# Mutating a minibinder against YdfG

The target was the NADP-dependent 3-hydroxy acid dehydrogenase YdfG.

Target sequence: MSVQSKVLITGASSGIGSVYADRFAQRGYHLILVARDTNRLDKISKDLQEKYGVQVEFIQADLSNEQDIRKIEDVLKNDADIEILVNNAGIALNGNFLTQDRNEIEKLLTLNMTAVVRLSHAMSQSLIRKGKGAIINLGSVLGLAPEFGSTIYGASKSFIQFFSQGLHLELKDHGVHVQAVLPSATKTEIWERSGIDLSQVPPLMDVNDLVDAALIGFDRKETITIPVLKDENQWNNFEKSRMTLLPNFSSAEVAQRYKN

Starting binder sequence: MSEEEMALLRMKQEILMAMEELAEALDEEDEDSVLPQLESVMDLLGELLAEQGDEELMEELRELEENMDEMDYEDIFAKLAKVILKFFRKKR

Folding the sequences together gives this model.
């Protein structure tokens, strides 16, 4: 008898999320797809069921909404067959921090941070009991680059990166893998419909290439996967430098440069 | 990386993020989000082209702005994408 595990994917109706759905279905996982738009979810679900022969469920949810977050939490707590959570839903805001609307900022914080934390918390309780499974969190290279001006979005994605690294350390001895994927700018379906020669759109990564690279990192048990980073030693050296700060954090003495 | 190179990279990244948000609004058929995102892209691209002194592409953007009331949103997206691609080629 073959019992196949499930993957729950948020933001699954387009873009990165829909490619994750395709790739996990190809691996034989059953799917639970979460997004706001039920028409696209229904179509994707039928296509994946026909193409790969897996079961695909979908749930309409707006993860900026408290009740909808609770609904998905309950699914994660009560369905023991879910072994992988992909936290992909998120939004960005245009413009400078001072010009952004307060209510849109709150929506971004809820969707990019609060929902991710709450769903990961619910999932971790189930995964610890099983002693296996994974959580995949979509960050962004902008979480490493405040120089690029996306302050609140970048801050939320930096939060996700730190959160994922910390959660990895808490869960690794329970057999649970945690990965943060840090995408760069990505081209999706509407770029193709524009009639533009895509070979000439220089900074955009194909969404399929992005997810395929992320899944290579996933299979290698990477905690941080940065698909555009040409040399993994750049990341390793960054982390090595950060670690040199840690011994100072247990000192009670003011550094000499701050003494008169 | 020079301050000029960093500034250009920042502007390119802002435009690409705005285009990604517009693309998402169009793909999700979220009509309330489309117009604000479109205006954001137009403003950012106009500012960039003016700073770079690209009068040819600025004229293309003005022509798009004058005609866009008669266009589908996806056609507007395609025109914006073409202007952006021409600019990125000039500033490699």

Every structure here was computed, and every verdict on binding rests on a prediction about the interface, with nothing measured.

## Step 1: L16I/E20D

We began with L16I/E20D, which was expected to hurt badly. In the binder's first helix, L16 had rested against target A185, P203 and L204, while E20 hydrogen-bonded to the target's T186 backbone. The mutant could not be placed reliably. Perhaps aspartate was too short, or isoleucine branched too early; either could have been responsible.

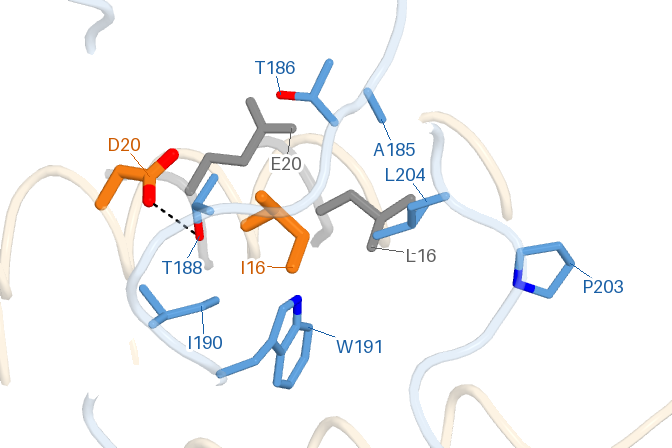
L16I/E20D near target A185, T186 and L204, with old side chains gray, new ones orange and target residues blue. Only one of the repeated predictions is pictured each time, with dashes for its possible hydrogen bonds; the text goes by what most predictions agree on, which may be fewer bonds.

## Step 2: P36M

P36M made no appreciable difference to predicted binding. At this position in the binder's second helix, neither proline nor methionine kept lasting contact with the target. The parent sequence stayed.

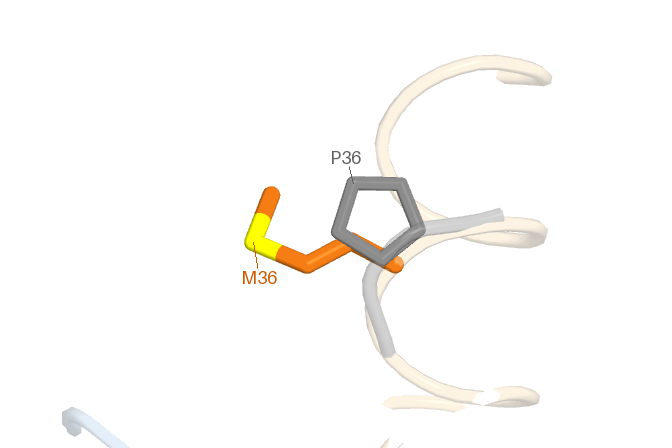
P36M, with no target residue near enough to draw.

## Step 3: R10Y/E28K

Next came R10Y/E28K, expected to hurt a great deal. Binder R10 had leaned on target F148, and E28 had hydrogen-bonded to target S13 and S14. Lysine might have suited the target's nearby acidic D37, but the pair yielded no trustworthy complex and was dropped.

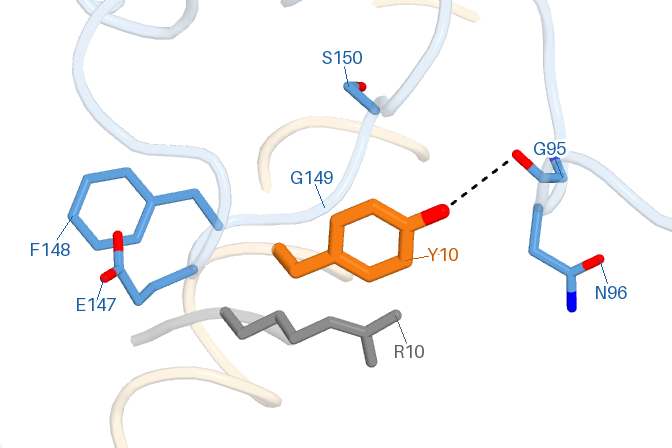
R10Y beside target E147, F148 and G149.

## Step 4: E28A

With E28A, the prediction was essentially unchanged. Alanine gave up the hydrogen bonds to target S13 and S14, but also removed a negative charge near target D37, so the effects may have cancelled. We kept E28, though it looked dispensable.

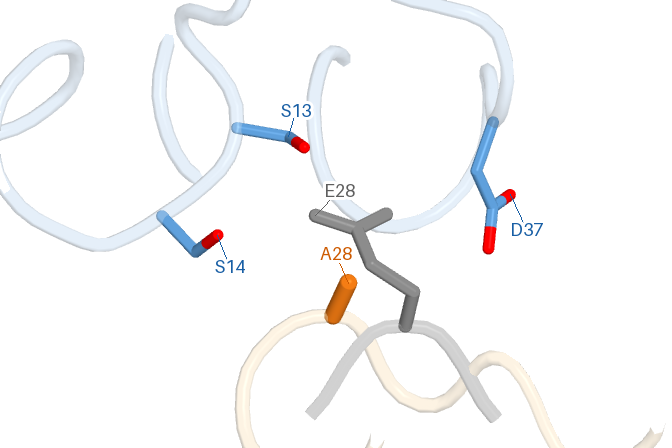
E28A with target S13, S14 and D37.

## Step 5: D27W

D27W was expected to hurt. The binder's aspartate had formed a salt bridge with target R193, despite lying near acidic E189. The mutant's placement was uncertain, but a bulky ring plausibly suited these charged surroundings poorly. D27 stayed.

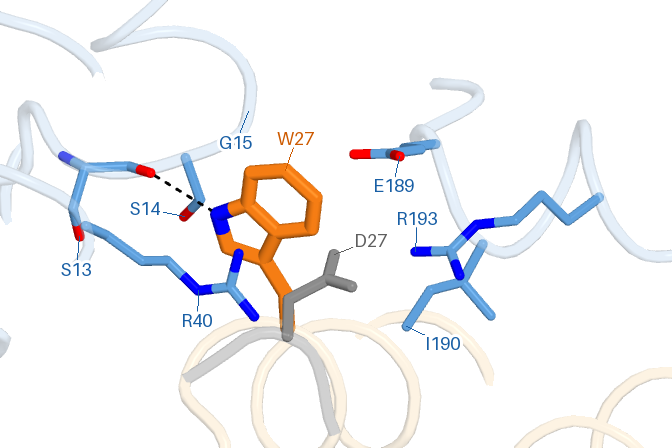
D27W among target R40, E189, I190 and R193.

## Step 6: L26M/F88K

For L26M/F88K, the expectation was severe harm. Binder L26 had touched target I190, and F88, in the fourth helix, had met target P203. Both nonpolar contacts were altered at once and no dependable arrangement emerged, so we could not apportion the loss. Neither mutation was kept.

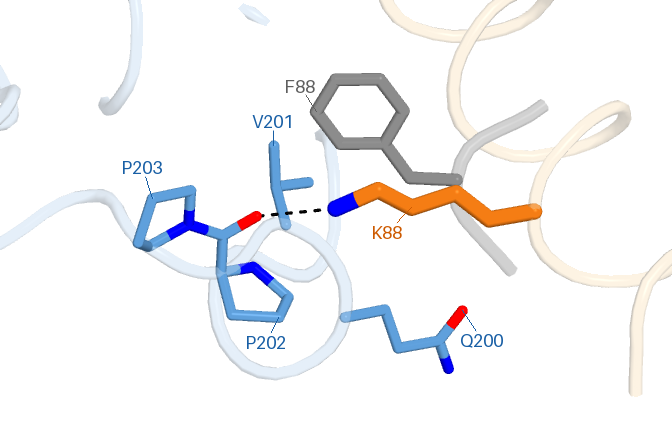
F88K beside target Q200, V201, P202 and P203.

## Step 7: A81L

A81L was expected to help, and it entered the parent sequence. Like alanine, leucine in the binder's fourth helix touched target W191 and I196, but it probably filled this hydrophobic space more fully. Binder A23 also reached W191, while a few contacts disappeared, including the salt bridge from binder D27 to target R193.

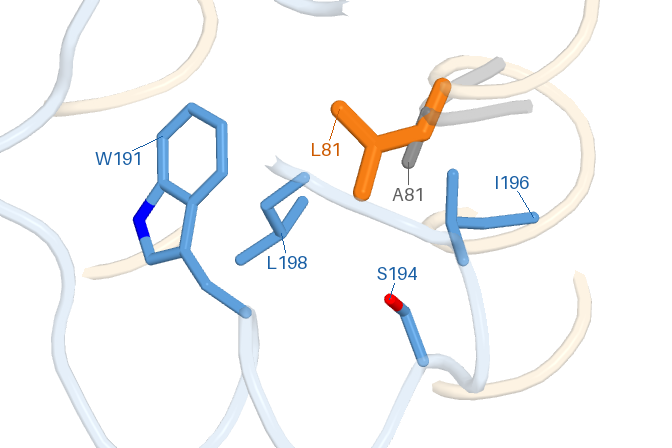
A81L with target W191, S194, I196 and L198.

## Step 8: L26R/A78I

We then tried L26R/A78I, which was expected to hurt heavily and was set aside. Binder L26 had lain against target I190, and A78 against target S194. With no credible model of the complex, we could only suspect a charge beside a greasy residue, or crowding where alanine had fitted.

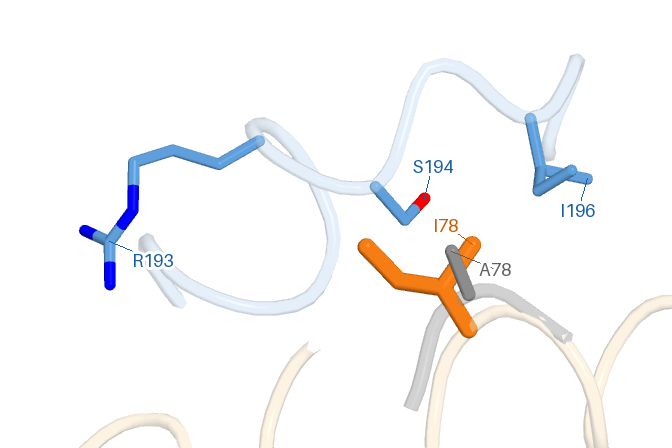
A78I, overlaid on the earlier design's pose, near target R193, S194 and I196.

## Step 9: E21M

The prediction for E21M was that it would help. In the binder's first helix, glutamate had touched target A92 and hydrogen-bonded to its backbone. Methionine lost that bond but stretched along A92, L93 and N94. The broader contact apparently outweighed both this loss and that of the bond between binder S40 and target N94. M21 was carried forward.

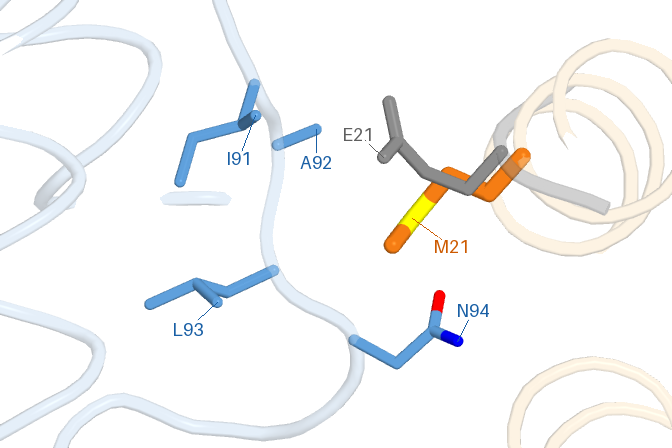
E21M along target I91, A92, L93 and N94.

## Step 10: E20Q

E20Q was expected to hurt, so E20 remained. Glutamine still touched target A185 and hydrogen-bonded to the T186 backbone. Elsewhere, binder M17 lost target S150, and binder D30 gained a salt bridge to target R36. These contacts offered no clear explanation, though a charged carboxylate may accept a backbone hydrogen bond more strongly than an amide does.

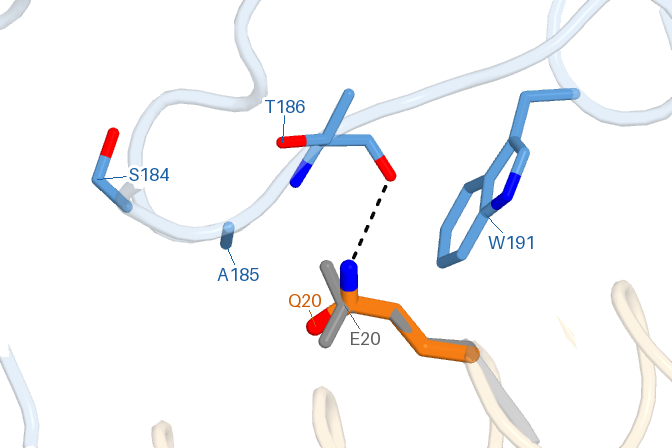
E20Q with target S184, A185, T186 and W191.

## Step 11: R10M/E20Y

R10M/E20Y came with a prediction of serious harm. By now, binder R10 hydrogen-bonded to the target's E147 backbone as well as touching F148. Methionine could not offer that bond, and tyrosine may have been too large for E20's place beside target T186. The binder's position became unclear, and we moved on without either.

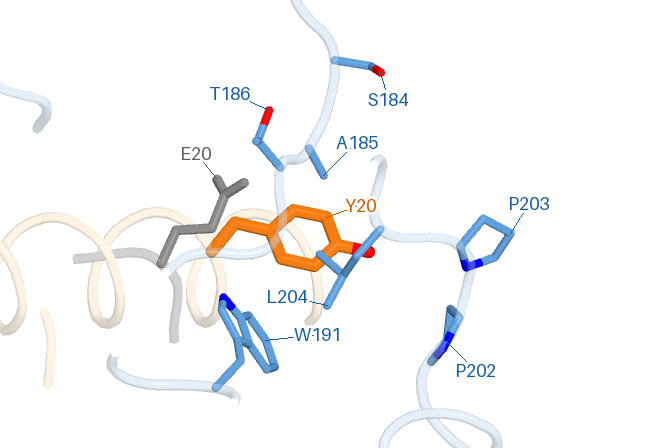
E20Y near target A185, T186, W191 and L204.

## Step 12: R10E/E29L

R10E/E29L was expected to hurt substantially. Binder E10 still touched target F148, but lost the bond to the E147 backbone and brought a negative charge toward that acidic residue. In the binder's loop, E29 had only grazed target R40, and leucine found no lasting partner. Position 10 seemed the likelier cause, without being isolated. The parent sequence stood.

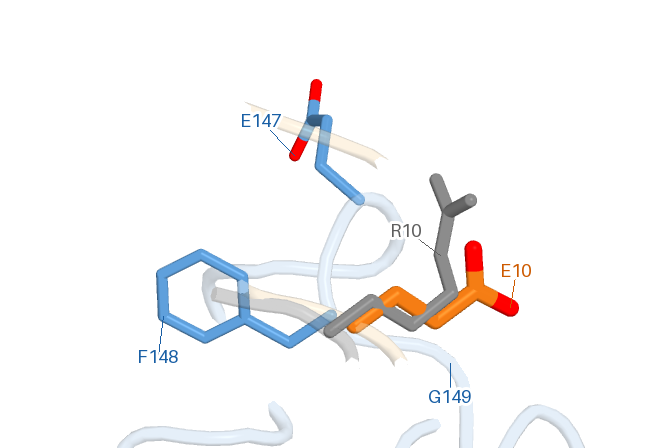
R10E beside target E147, F148 and G149.

## Step 13: M21F

On its own, M21F was expected to hurt sharply. Phenylalanine kept contact with target A92 and N94 but lost L93, and binder K12 parted from target P202. A rigid ring probably could not follow this target loop as flexible methionine had, so we retained M21.

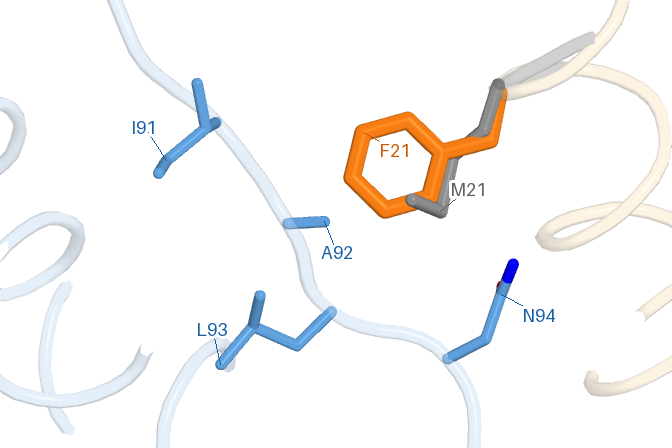
M21F against target A92, L93 and N94.

## Step 14: F77W/L85V

Together, F77W/L85V were expected to help, and both joined the parent sequence. In the binder's fourth helix, tryptophan preserved phenylalanine's contacts with target I190 and W191 and added a hydrogen bond to the I190 backbone. The shorter valine largely withdrew from target I196, Q200 and V201, while binder L81 reached target L198. The new bond was an appealing explanation, but neither mutation was tested alone.

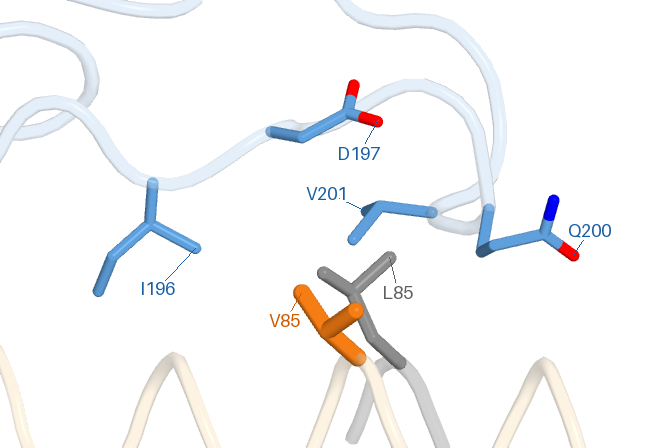
L85V near target I196, D197, Q200 and V201.

## Step 15: K12D/Q13N

K12D/Q13N was expected to help, and we carried both forward. In the binder's first helix, aspartate touched target P202 as lysine had. Asparagine kept glutamine's contacts with target L142 and F148, adding hydrogen bonds to the F148 backbone and to S150. The shorter amide may have been better positioned, although the credit belonged to the pair.

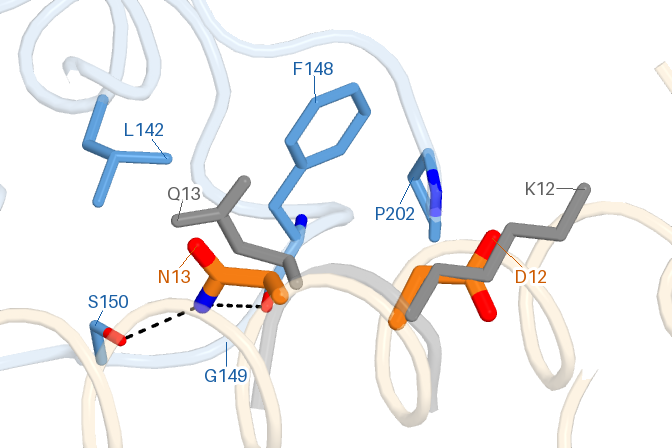
K12D/Q13N with target L142, F148, S150 and P202.

## Step 16: M21H/E74R

M21H/E74R was expected to do considerable harm. Histidine touched target A92 and L93 and hydrogen-bonded to the A92 backbone and N94. However, R74 lost the salt bridge that binder E74 had made with target R193, and binder E20 lost its hold on target A185 and T186. New salt bridges from binder D27 to target R40 and R193 apparently did not compensate. Neither mutation was adopted, and their effects could not be separated.

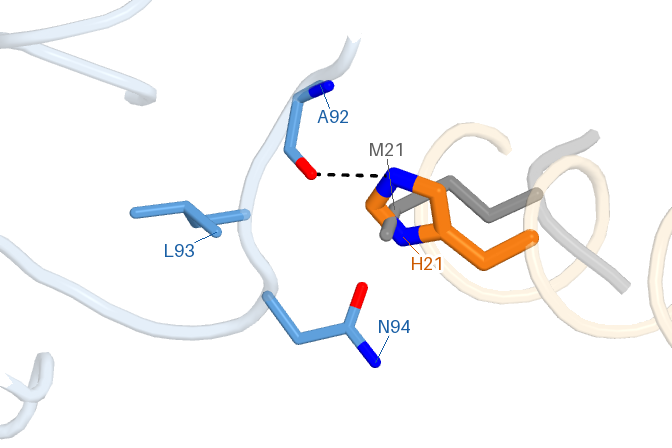
M21H beside target A92, L93 and N94.

## What the predictions favored

The best design came from step 15 and carried K12D/Q13N/E21M/F77W/A81L/L85V. Its interface was modelled with confidence, and its predicted binding was far better than at the start.

Final binder sequence: MSEEEMALLRMDNEILMAMEMLAEALDEEDEDSVLPQLESVMDLLGELLAEQGDEELMEELRELEENMDEMDYEDIWAKLLKVIVKFFRKKR

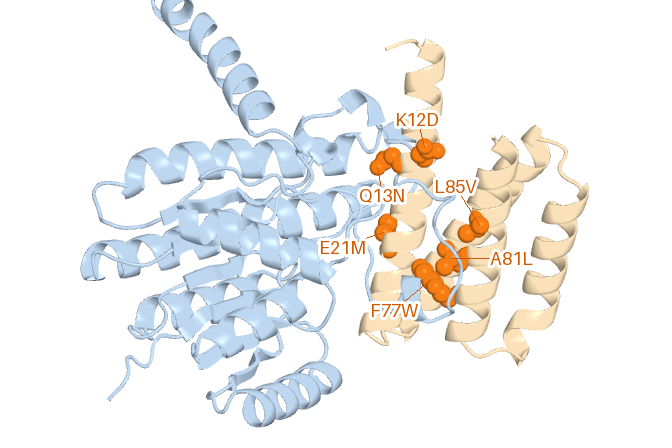
The final complex, with the target pale blue, the binder pale orange and side chains that differ from the start as orange spheres.

The first and fourth helices carried most of the interface. Single mutations gave the clearest lessons: the predictions favored leucine at binder 81 against target W191 and I196, flexible methionine at 21 along target A92 to N94, and glutamate at 20 facing the target's T186 backbone.

Paired mutations supported tryptophan at binder 77 beside target I190 and asparagine at 13 beside target F148 and S150, each combining close contact with hydrogen bonding. They also suggested keeping binder R10 by target F148, E74 opposite target R193, and nonpolar L16 and L26 against target L204 and I190, respectively. Binder positions 28 and 36 tolerated alanine and methionine without gain.

The predictions argued against phenylalanine at binder 21, tryptophan at 27 and even the conservative loss of charge at 20. With less certainty, they also discouraged charge reversals at 10 and 74.